# Designing a minibinder against bacterial ribonuclease P protein

The target is the protein component of bacterial ribonuclease P.

Target sequence: MTPSVLTRRADFLAANRGLRVARPGFVLLARPNDGAGMRYGITVTKKIGNAVVRNRMKRRFRELLRAALPEHGLPDHDHVLIGREGGVERDFAQLADELDIALQRVADGKGERPRRPRRGDRTSGKAAGKGGA

Starting binder sequence: MSEEERLDAFYDEMERIAESILRRARRRYGSRLSEDEVGDVAKRAAEREARRLRRDEGLSDEQIEAFERIFDQHNDMGED

Folding the sequences together gives this model.
């Protein structure tokens, strides 16, 4: 069972609407994807470091996901791993244990769900006056 | 509007705002600054927008974190 890689921006962003598990080294997002199979993506933002640091983290996270998803990944889900500062120098075996636990929490439905906006929140104001007008 | 529709509208709006901030920074500075520097300028603009959203629109800490996460993902992906 080999997971495939997310390539579309919309799929990366849609994962934010799913379950979230935060750890010192990463945030795991997981969302059902309407039968598109097991997929994953990696986001390492510029706050993590320069390109050398970011590319190293992406390679380490790819290794982590390739090892973990066949056993612990959810079928027909998108899994996005977002790097955090605490993961830059974090021990690889520790990251692997943390990812396995995070995947189990998502599988059990125990990750954090996004907070639903109240009726008065900004999104109800698709009107032109978003600046309070 | 259902709660699910409100959630989708919220994320759509946050994605639109994040994209707008990045596009503006790239247009204004893209010929003068490196991609990393443009991203840094855009991040400062996103932080200002997050403060406005909290102050003027009443977004919760969780909602602000979601906005900042969305922005960071856009900033990482470049000009797709």
């Amino acid at each position: 069972m080999t997971p495939s890689v997310l390539t579309r921006r919309a799929d990366f962003l849609a994962a934010n609407r799913g379950l979230r598990v935060a750890r010192p080294g990463f945030v795991l997002l997981a969302r059902p994807n309407d039968g598109a199979g097991m997929r994953y993506g990696i986001t390492v933002t510029k706050k993590i470091g320069n390109a050398v640091v970011r590319n190293r983290m992406k390679r380490r996270f790819r290794e982590l996901l390739r090892a973990a998803l066949p056993e612990h990944g959810l079928p027909d889900h998108d899994h996005v791993l977002i790097g955090r500062e605490g993961g830059v120098e974090r021990d690889f075996a520790q990251l692997a244990d943390e990812l396995d636990i995070a995947l189990q929490r998502v599988a059990d439905g125990k990750g954090e769900r996004p907070r639903r906006p109240r009726r008065g929140d900004r999104t109800s104001g698709k009107a032109a006056g978003k600046g309070g007008a | 509007m259902s709660e699910e529709e409100r959630l989708d509208a919220f994320y759509d709006e946050m994605e639109r705002i994040a994209e707008s901030i990045l596009r503006r920074a790239r247009r204004r500075y893209g010929s003068r600054l490196s991609e990393d520097e443009v991203g840094d300028v855009a991040k400062r603009a996103a932080e200002r927008e997050a403060r406005r959203l909290r102050r003027d629109e009443g977004l919760s800490d969780e909602q602000i974190e979601a906005f900042e996460r969305i922005f960071d993902q856009h900033n990482d992906m470049g000009e797709d």

Every structure and binding change described here comes from computational predictions, and none has been measured.

## Round 1: Glu62Val

Q: Would the binder's Glu62Val variant bind more weakly or more strongly than the starting design, our first reference?

A: Probably neither; the two are predicted to be roughly equal. Glu62, in the binder's third helix, rests against target Arg115 and hydrogen-bonds to its backbone. Valine's side chain cannot form that bond and finds no lasting contact. Binder Gln63 now leans on Arg115, which may offset the loss. The reference stays.

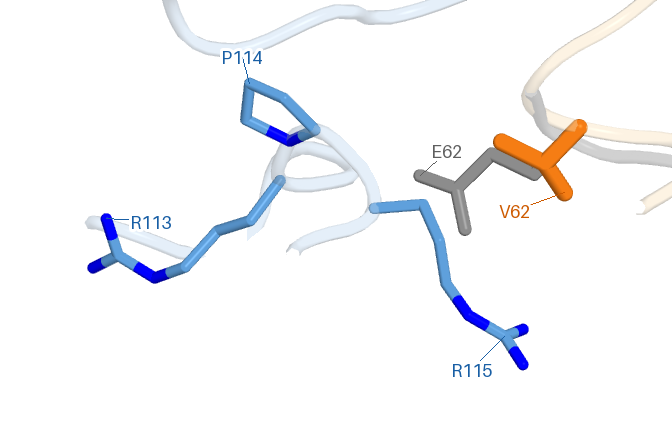
Glu62Val near target Arg113, Pro114 and Arg115, with the old side chain in gray, the new one in orange and target residues in blue. Throughout, dashed lines are the polar contacts of just the one model drawn; only those that persist from model to model count as bonds in the text.

## Round 2: Glu15Arg and Glu79Asp

Q: Would Glu15Arg with Glu79Asp leave the binder holding the target any differently?

A: Yes, more weakly, according to the prediction. Glu15, in the binder's first helix, lies against target Leu13 and forms a salt bridge with target Arg17, while Glu79 in the binder's tail only grazes target Arg9. The variant cannot be placed reliably, so its contacts are unknown. Trading a salt bridge for neighboring positive charges is a plausible cause, but neither substitution is tested alone. Both are dropped.

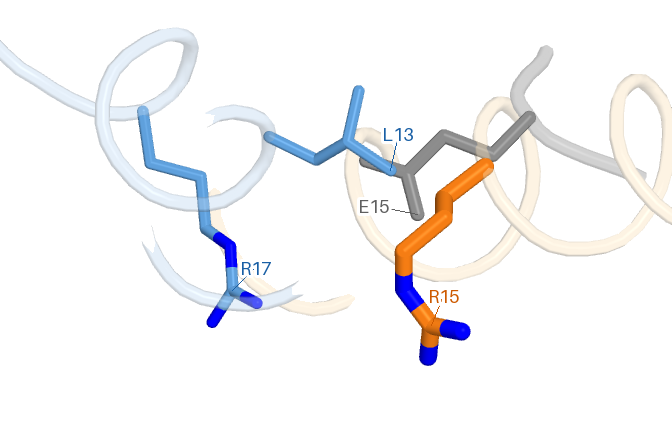
Glu15Arg beside target Leu13 and Arg17.

## Round 3: Glu62Arg and Gln63Met

Q: What do Glu62Arg and Gln63Met do to the interaction?

A: Nothing notable; the predicted interaction holds. In the reference, binder Glu62 bonds to the backbone of target Arg115, and binder Gln63 brushes target Arg115 and Pro117. The variant's placement is too uncertain to say what replaces those contacts. Together with Glu62Val, though, the result suggests that this glutamate is dispensable. The reference is unchanged.

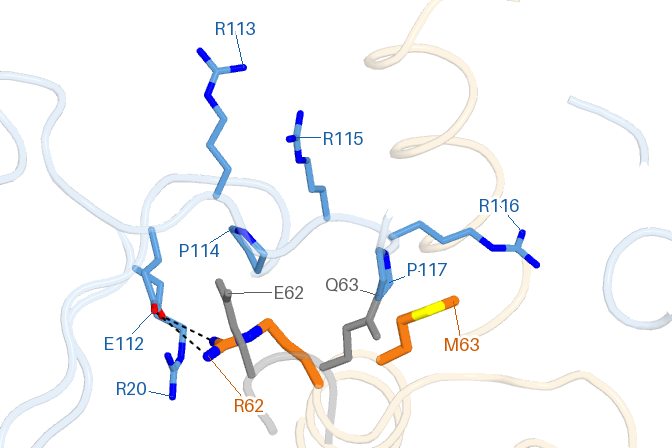
Glu62Arg and Gln63Met with target Arg20 and the target stretch from Glu112 to Pro117.

## Round 4: Met77Asp

Q: If Met77Asp were adopted, would it be worth keeping?

A: No, predicted binding declines with it. Met77, just beyond the binder's third helix, nestles against target Arg9 and Phe12. No dependable arrangement emerges for the variant. Aspartate might seem a natural partner for arginine, but a short, charged side chain is probably a poor replacement for methionine against an aromatic ring. The binder keeps Met77.

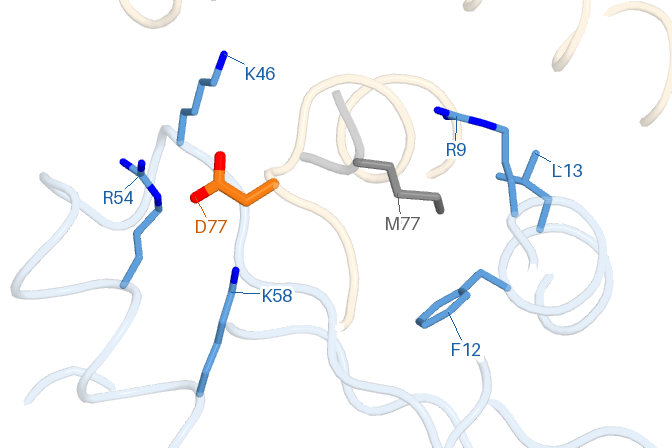
Met77Asp, with the variant laid onto the earlier design's pose, among target residues including Arg9, Phe12 and Leu13.

## Round 5: His74Val

Q: Does His74Val leave binding unchanged?

A: No, predicted binding goes up. His74, in the binder's third helix, hydrogen-bonds to target Arg9 and touches both it and target Leu13. Valine keeps the Leu13 contact and bonds to Arg9 through its own backbone. A compact hydrophobic side chain may suit the leucine better, with the backbone supplying the polar link. His74Val enters the reference.

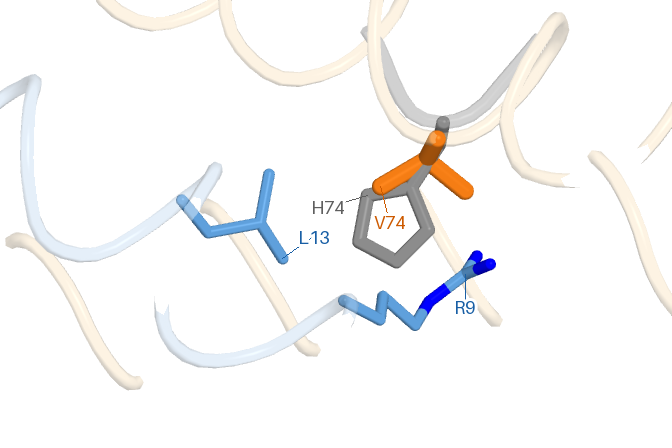
His74Val beside target Arg9 and Leu13.

## Round 6: Ile17Glu

Q: Would the Ile17Glu variant bind more weakly than the reference, or more strongly?

A: Probably neither; computed binding is about equal. Ile17, in the binder's first helix, scarcely reaches target Arg122, whereas glutamate forms a salt bridge with it. Binder Asp76 also leaves target Thr45 for target Thr43 and pairs with target Lys58. The new salt bridges bring no clear benefit, perhaps because water competes for the charges. The substitution is set aside.

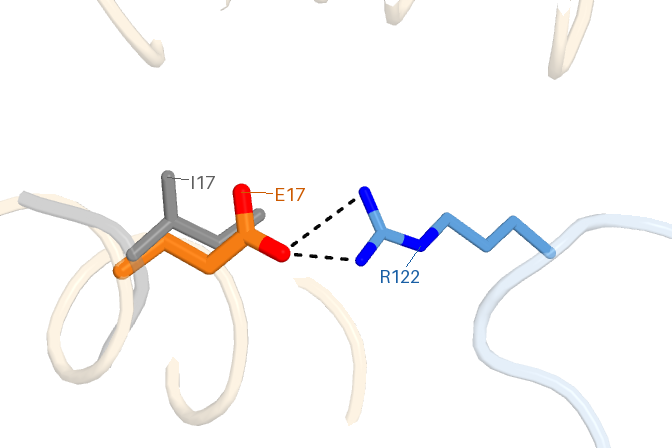
Ile17Glu beside target Arg122.

## Round 7: Glu4Arg

Q: Would Glu4Arg make the binder bind any differently?

A: Yes, it is predicted to bind more strongly. Neither side chain at this first-helix position makes a persistent contact with the target, so contacts do not explain the gain. Glu4Arg joins His74Val in the reference.

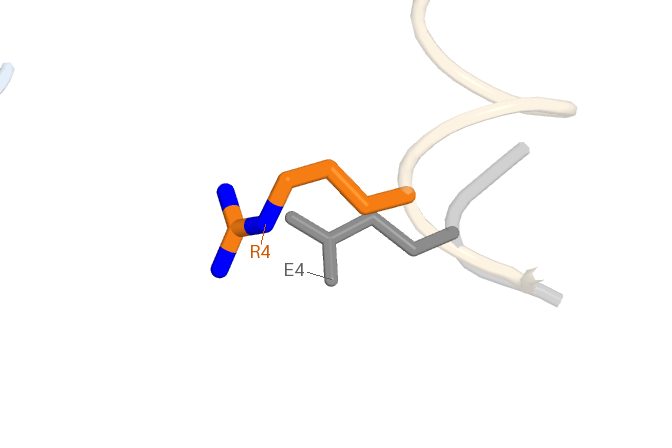
Glu4Arg, with no target residue near enough to draw.

## Round 8: Tyr11Leu

Q: What does Tyr11Leu do to the interaction with the target?

A: It loosens the modelled interaction. Tyr11, in the binder's first helix, spans target Asn16, Arg17 and Pro114. The smaller leucine keeps only Arg17, and the binder shifts on the target. In this version of the design, the reduced packing and the shift may account for the decline. The reference retains Tyr11.

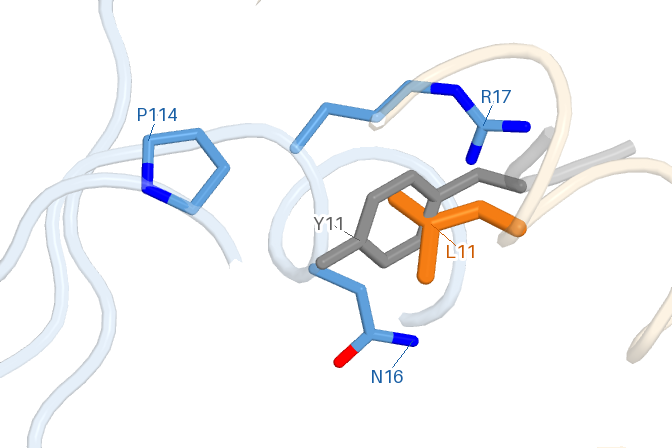
Tyr11Leu with target Asn16, Arg17 and Pro114.

## Round 9: Arg6Leu and Asp8Val

Q: Would Arg6Leu and Asp8Val be worth keeping for binding purposes?

A: No, predicted binding falls sharply. Both sit in the binder's first helix. Leu6 removes a positive charge from beside target Arg119 but makes no stable contact of its own. Val8 gives up the aspartate's salt bridge to target Arg17 and only skims that residue, and the binder moves. Losing the bridge could outweigh any relief from repulsion, although the two effects cannot be separated. Neither substitution is kept.

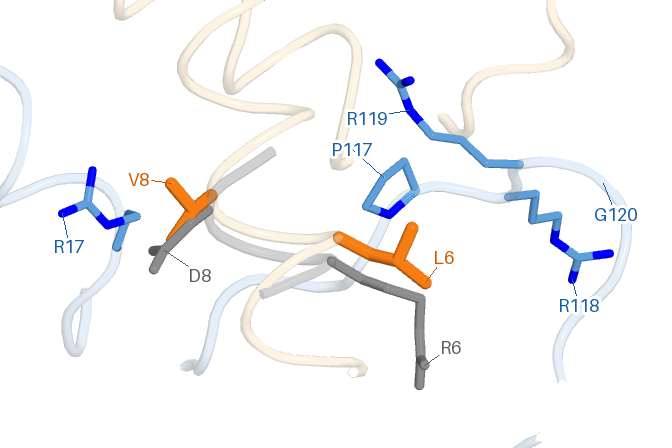
Arg6Leu and Asp8Val with target Arg17 and the target stretch from Pro117 to Gly120.

## Round 10: Gly78Pro

Q: Does binding stay the same with Gly78Pro?

A: No, predicted binding rises by a large margin. Gly78, in the binder's tail, makes a backbone hydrogen bond to target Arg9, which proline hardly touches. However, the binder settles differently: its Met77 backbone now bonds to Arg9, its Glu79 lies against that same arginine, and its Asp80 meets target Arg8. Proline restricts the backbone where glycine leaves it flexible, so it may hold its neighbors in a useful shape. Gly78Pro is carried forward.

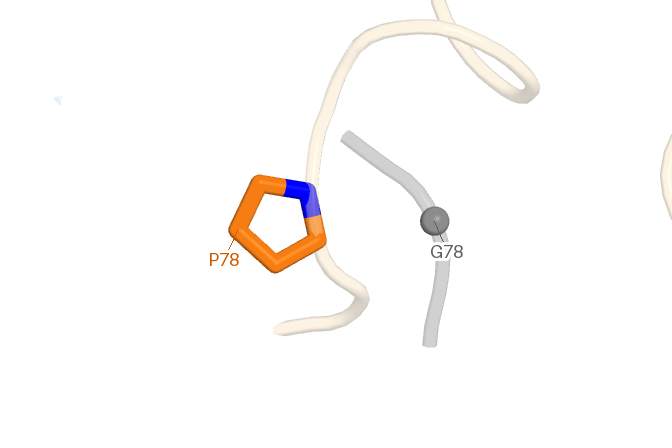
Gly78Pro, with the old binder laid onto the new pose and no target residue near enough to draw.

## Round 11: Ala45Glu

Q: Would Ala45Glu make binding weaker or stronger?

A: Most likely neither, as the prediction is about level. Neither alanine nor glutamate at this site in the binder's second helix engages the target consistently. Extra negative charge without a partner appears to offer little, even against so basic a protein. The reference stands.

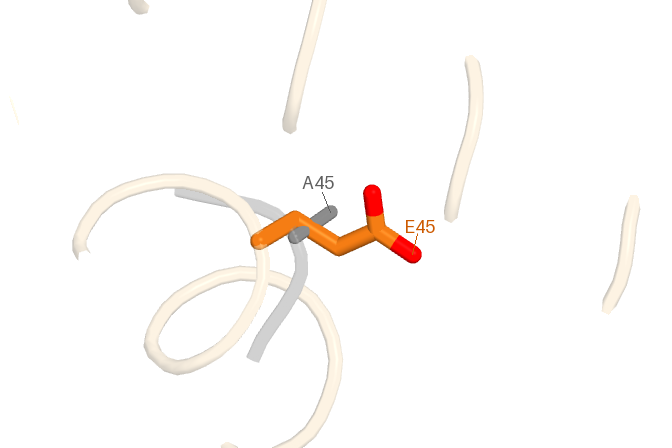
Ala45Glu, with no target residue close enough to show.

## Round 12: Asp36Glu

Q: Would the Asp36Glu variant bind any differently from the reference?

A: No, essentially no differently in the prediction. Asp36, in the binder's second helix, makes glancing contact with target Lys46, while Glu36 hydrogen-bonds to it through the binder backbone. The charge is conserved, and the added bond seems to count for little. The binder keeps Asp36.

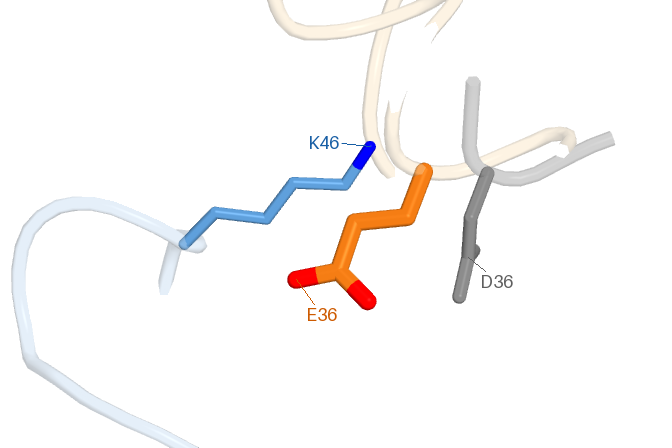
Asp36Glu beside target Lys46.

## Round 13: Tyr11Leu and Lys43His

Q: What do Tyr11Leu and Lys43His together do to the interaction?

A: They tighten the predicted interaction. Binder Leu11 again loses target Pro114, but this time holds both target Asn16 and Arg17. In the binder's second helix, His43 rests on target Lys47, where Lys43 had no regular partner. Binder Asp36 gains a backbone hydrogen bond to target Lys46 and a salt bridge to target Arg54, and binder Asp72 hydrogen-bonds to target Thr45.

Replacing lysine with a mostly neutral histidine may let the second helix approach this basic patch. Still, Lys43His is never tested alone, and Gly78Pro has arrived since round 8, so the leucine may also behave differently now. Both substitutions enter the reference.

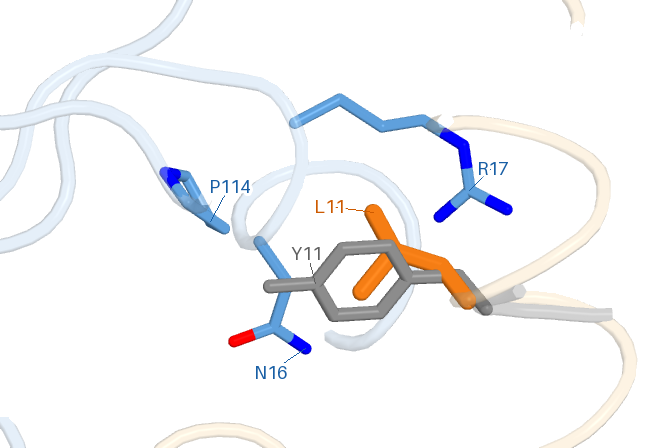
Tyr11Leu beside target Asn16, Arg17 and Pro114.

## Round 14: Asp12Glu and Gln73Arg

Q: If Asp12Glu and Gln73Arg were adopted, would they earn their place?

A: No, computed binding drops steeply. Asp12, in the binder's first helix, forms a salt bridge with target Arg17. Gln73, in its third helix, sits against target Phe12, Leu13 and Thr43, hydrogen-bonding to target Asn16 and the Phe12 backbone. The variant has no trustworthy placement. A bulky, charged arginine may fit this partly hydrophobic site badly, though the longer acid at binder position 12 could also contribute. Both are discarded.

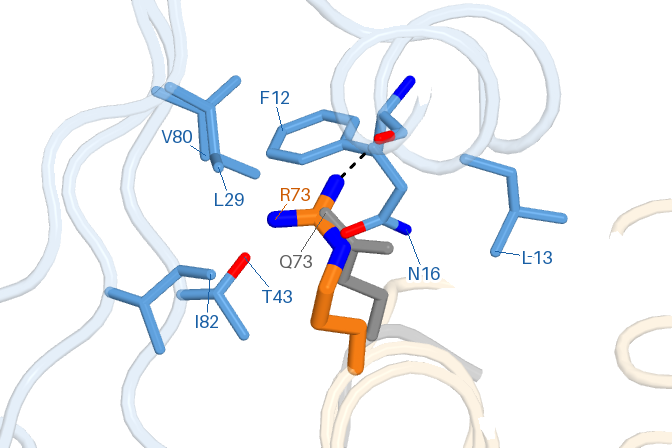
Gln73Arg among target residues including Phe12, Leu13, Asn16 and Thr43.

## Round 15: Glu19Lys and Gln73Met

Q: Do Glu19Lys and Gln73Met leave binding unchanged?

A: No, binding is expected to go up. Binder Met73 gives up glutamine's hydrogen bonds but fits against target Phe12, Leu13, Asn16 and Thr43. In the binder's first helix, Glu19Lys replaces a salt bridge to target Arg9 with adjacent positive charges, and binder Arg6 now sits near target Arg116. Those charge changes look unfavorable, making methionine's hydrophobic fit the more plausible explanation, but only the pair is tested. Both join the reference.

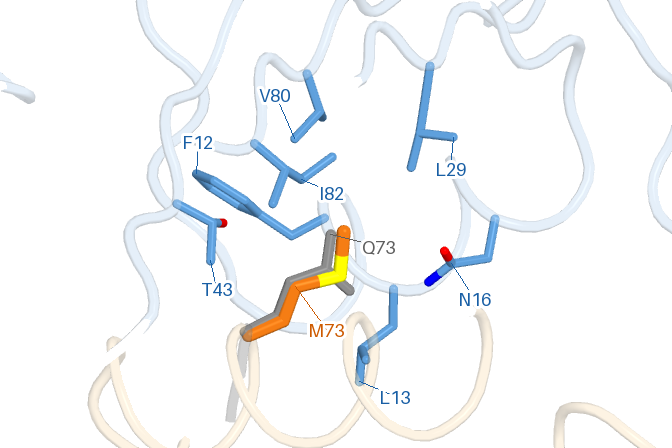
Gln73Met among target residues including Phe12, Leu13, Asn16 and Thr43.

## Round 16: Asp8Glu

Q: Would the Asp8Glu variant hold the target more weakly or more strongly?

A: Probably neither; the predictions are roughly equal. Either acid at this site in the binder's first helix forms a salt bridge with target Arg17, and the longer glutamate also lies along it. The charge pairing seems to matter more than the reach. Asp8 remains in the reference.

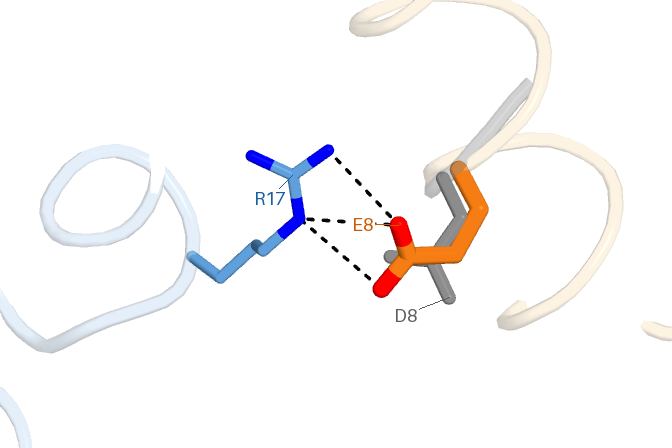
Asp8Glu beside target Arg17.

## Round 17: Glu3Arg

Q: Would Glu3Arg change how well the binder binds?

A: No, predicted binding is essentially the same. Near the start of the binder's first helix, both side chains rest against target Arg116, although arginine brings a like charge. Meanwhile, binder Arg6 is no longer close to Arg116, binder His43 hydrogen-bonds to target Thr45, and binder Gln63 loses target Pro117. These changes may cancel out. Glu3Arg is not adopted.

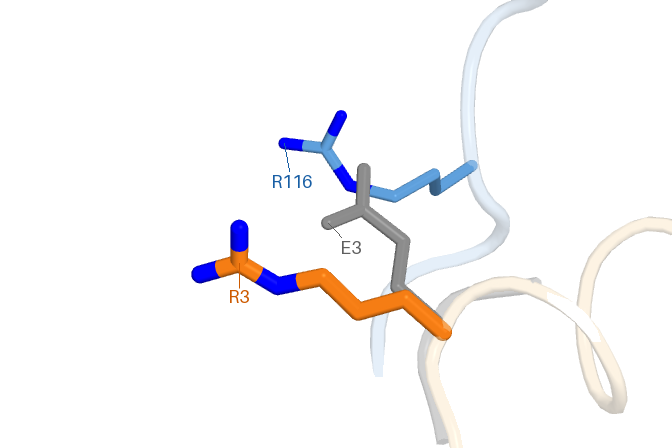
Glu3Arg beside target Arg116.

## The resulting design

The best design carries Glu4Arg, Tyr11Leu, Glu19Lys, Lys43His, Gln73Met, His74Val and Gly78Pro. It is predicted to bind far better than the starting design, with a confidently modelled interface.

Final binder sequence: MSERERLDAFLDEMERIAKSILRRARRRYGSRLSEDEVGDVAHRAAEREARRLRRDEGLSDEQIEAFERIFDMVNDMPED

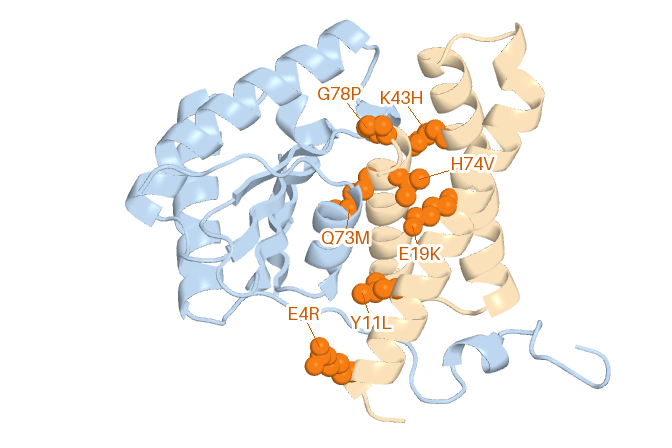
The whole final complex, with the target in pale blue, the binder in pale orange and the side chains that differ from the start as orange spheres.

## What this target wants from a binder

The predictions favor hydrophobic side chains around target Phe12, Leu13 and neighboring Arg9, supplied here by binder Met73, Val74 and Met77. They strongly favor proline at binder position 78, with the surrounding tail lying along target Arg8 and Arg9.

Around that patch, the favored design places acids where they have specific partners. Binder Asp8, Asp12 and Glu15 gather at target Arg17, and either acid serves at position 8. Binder Asp36 and Asp40 pair with target Lys46, close to binder His43, while binder Glu65 and Asp76 meet target Arg20 and Lys58, respectively. Binder position 11 covers target Asn16 and Arg17, but whether leucine serves there depends on the rest of the design.

The predictions argue against aspartate at binder position 77 and, on the less direct evidence of paired substitutions, against arginine at 73 or removing the acids at 8 and 15. They give no support to adding negative charge indiscriminately: new acids at binder positions 17 and 45 make little difference, while Glu4Arg improves predicted binding without any lasting contact.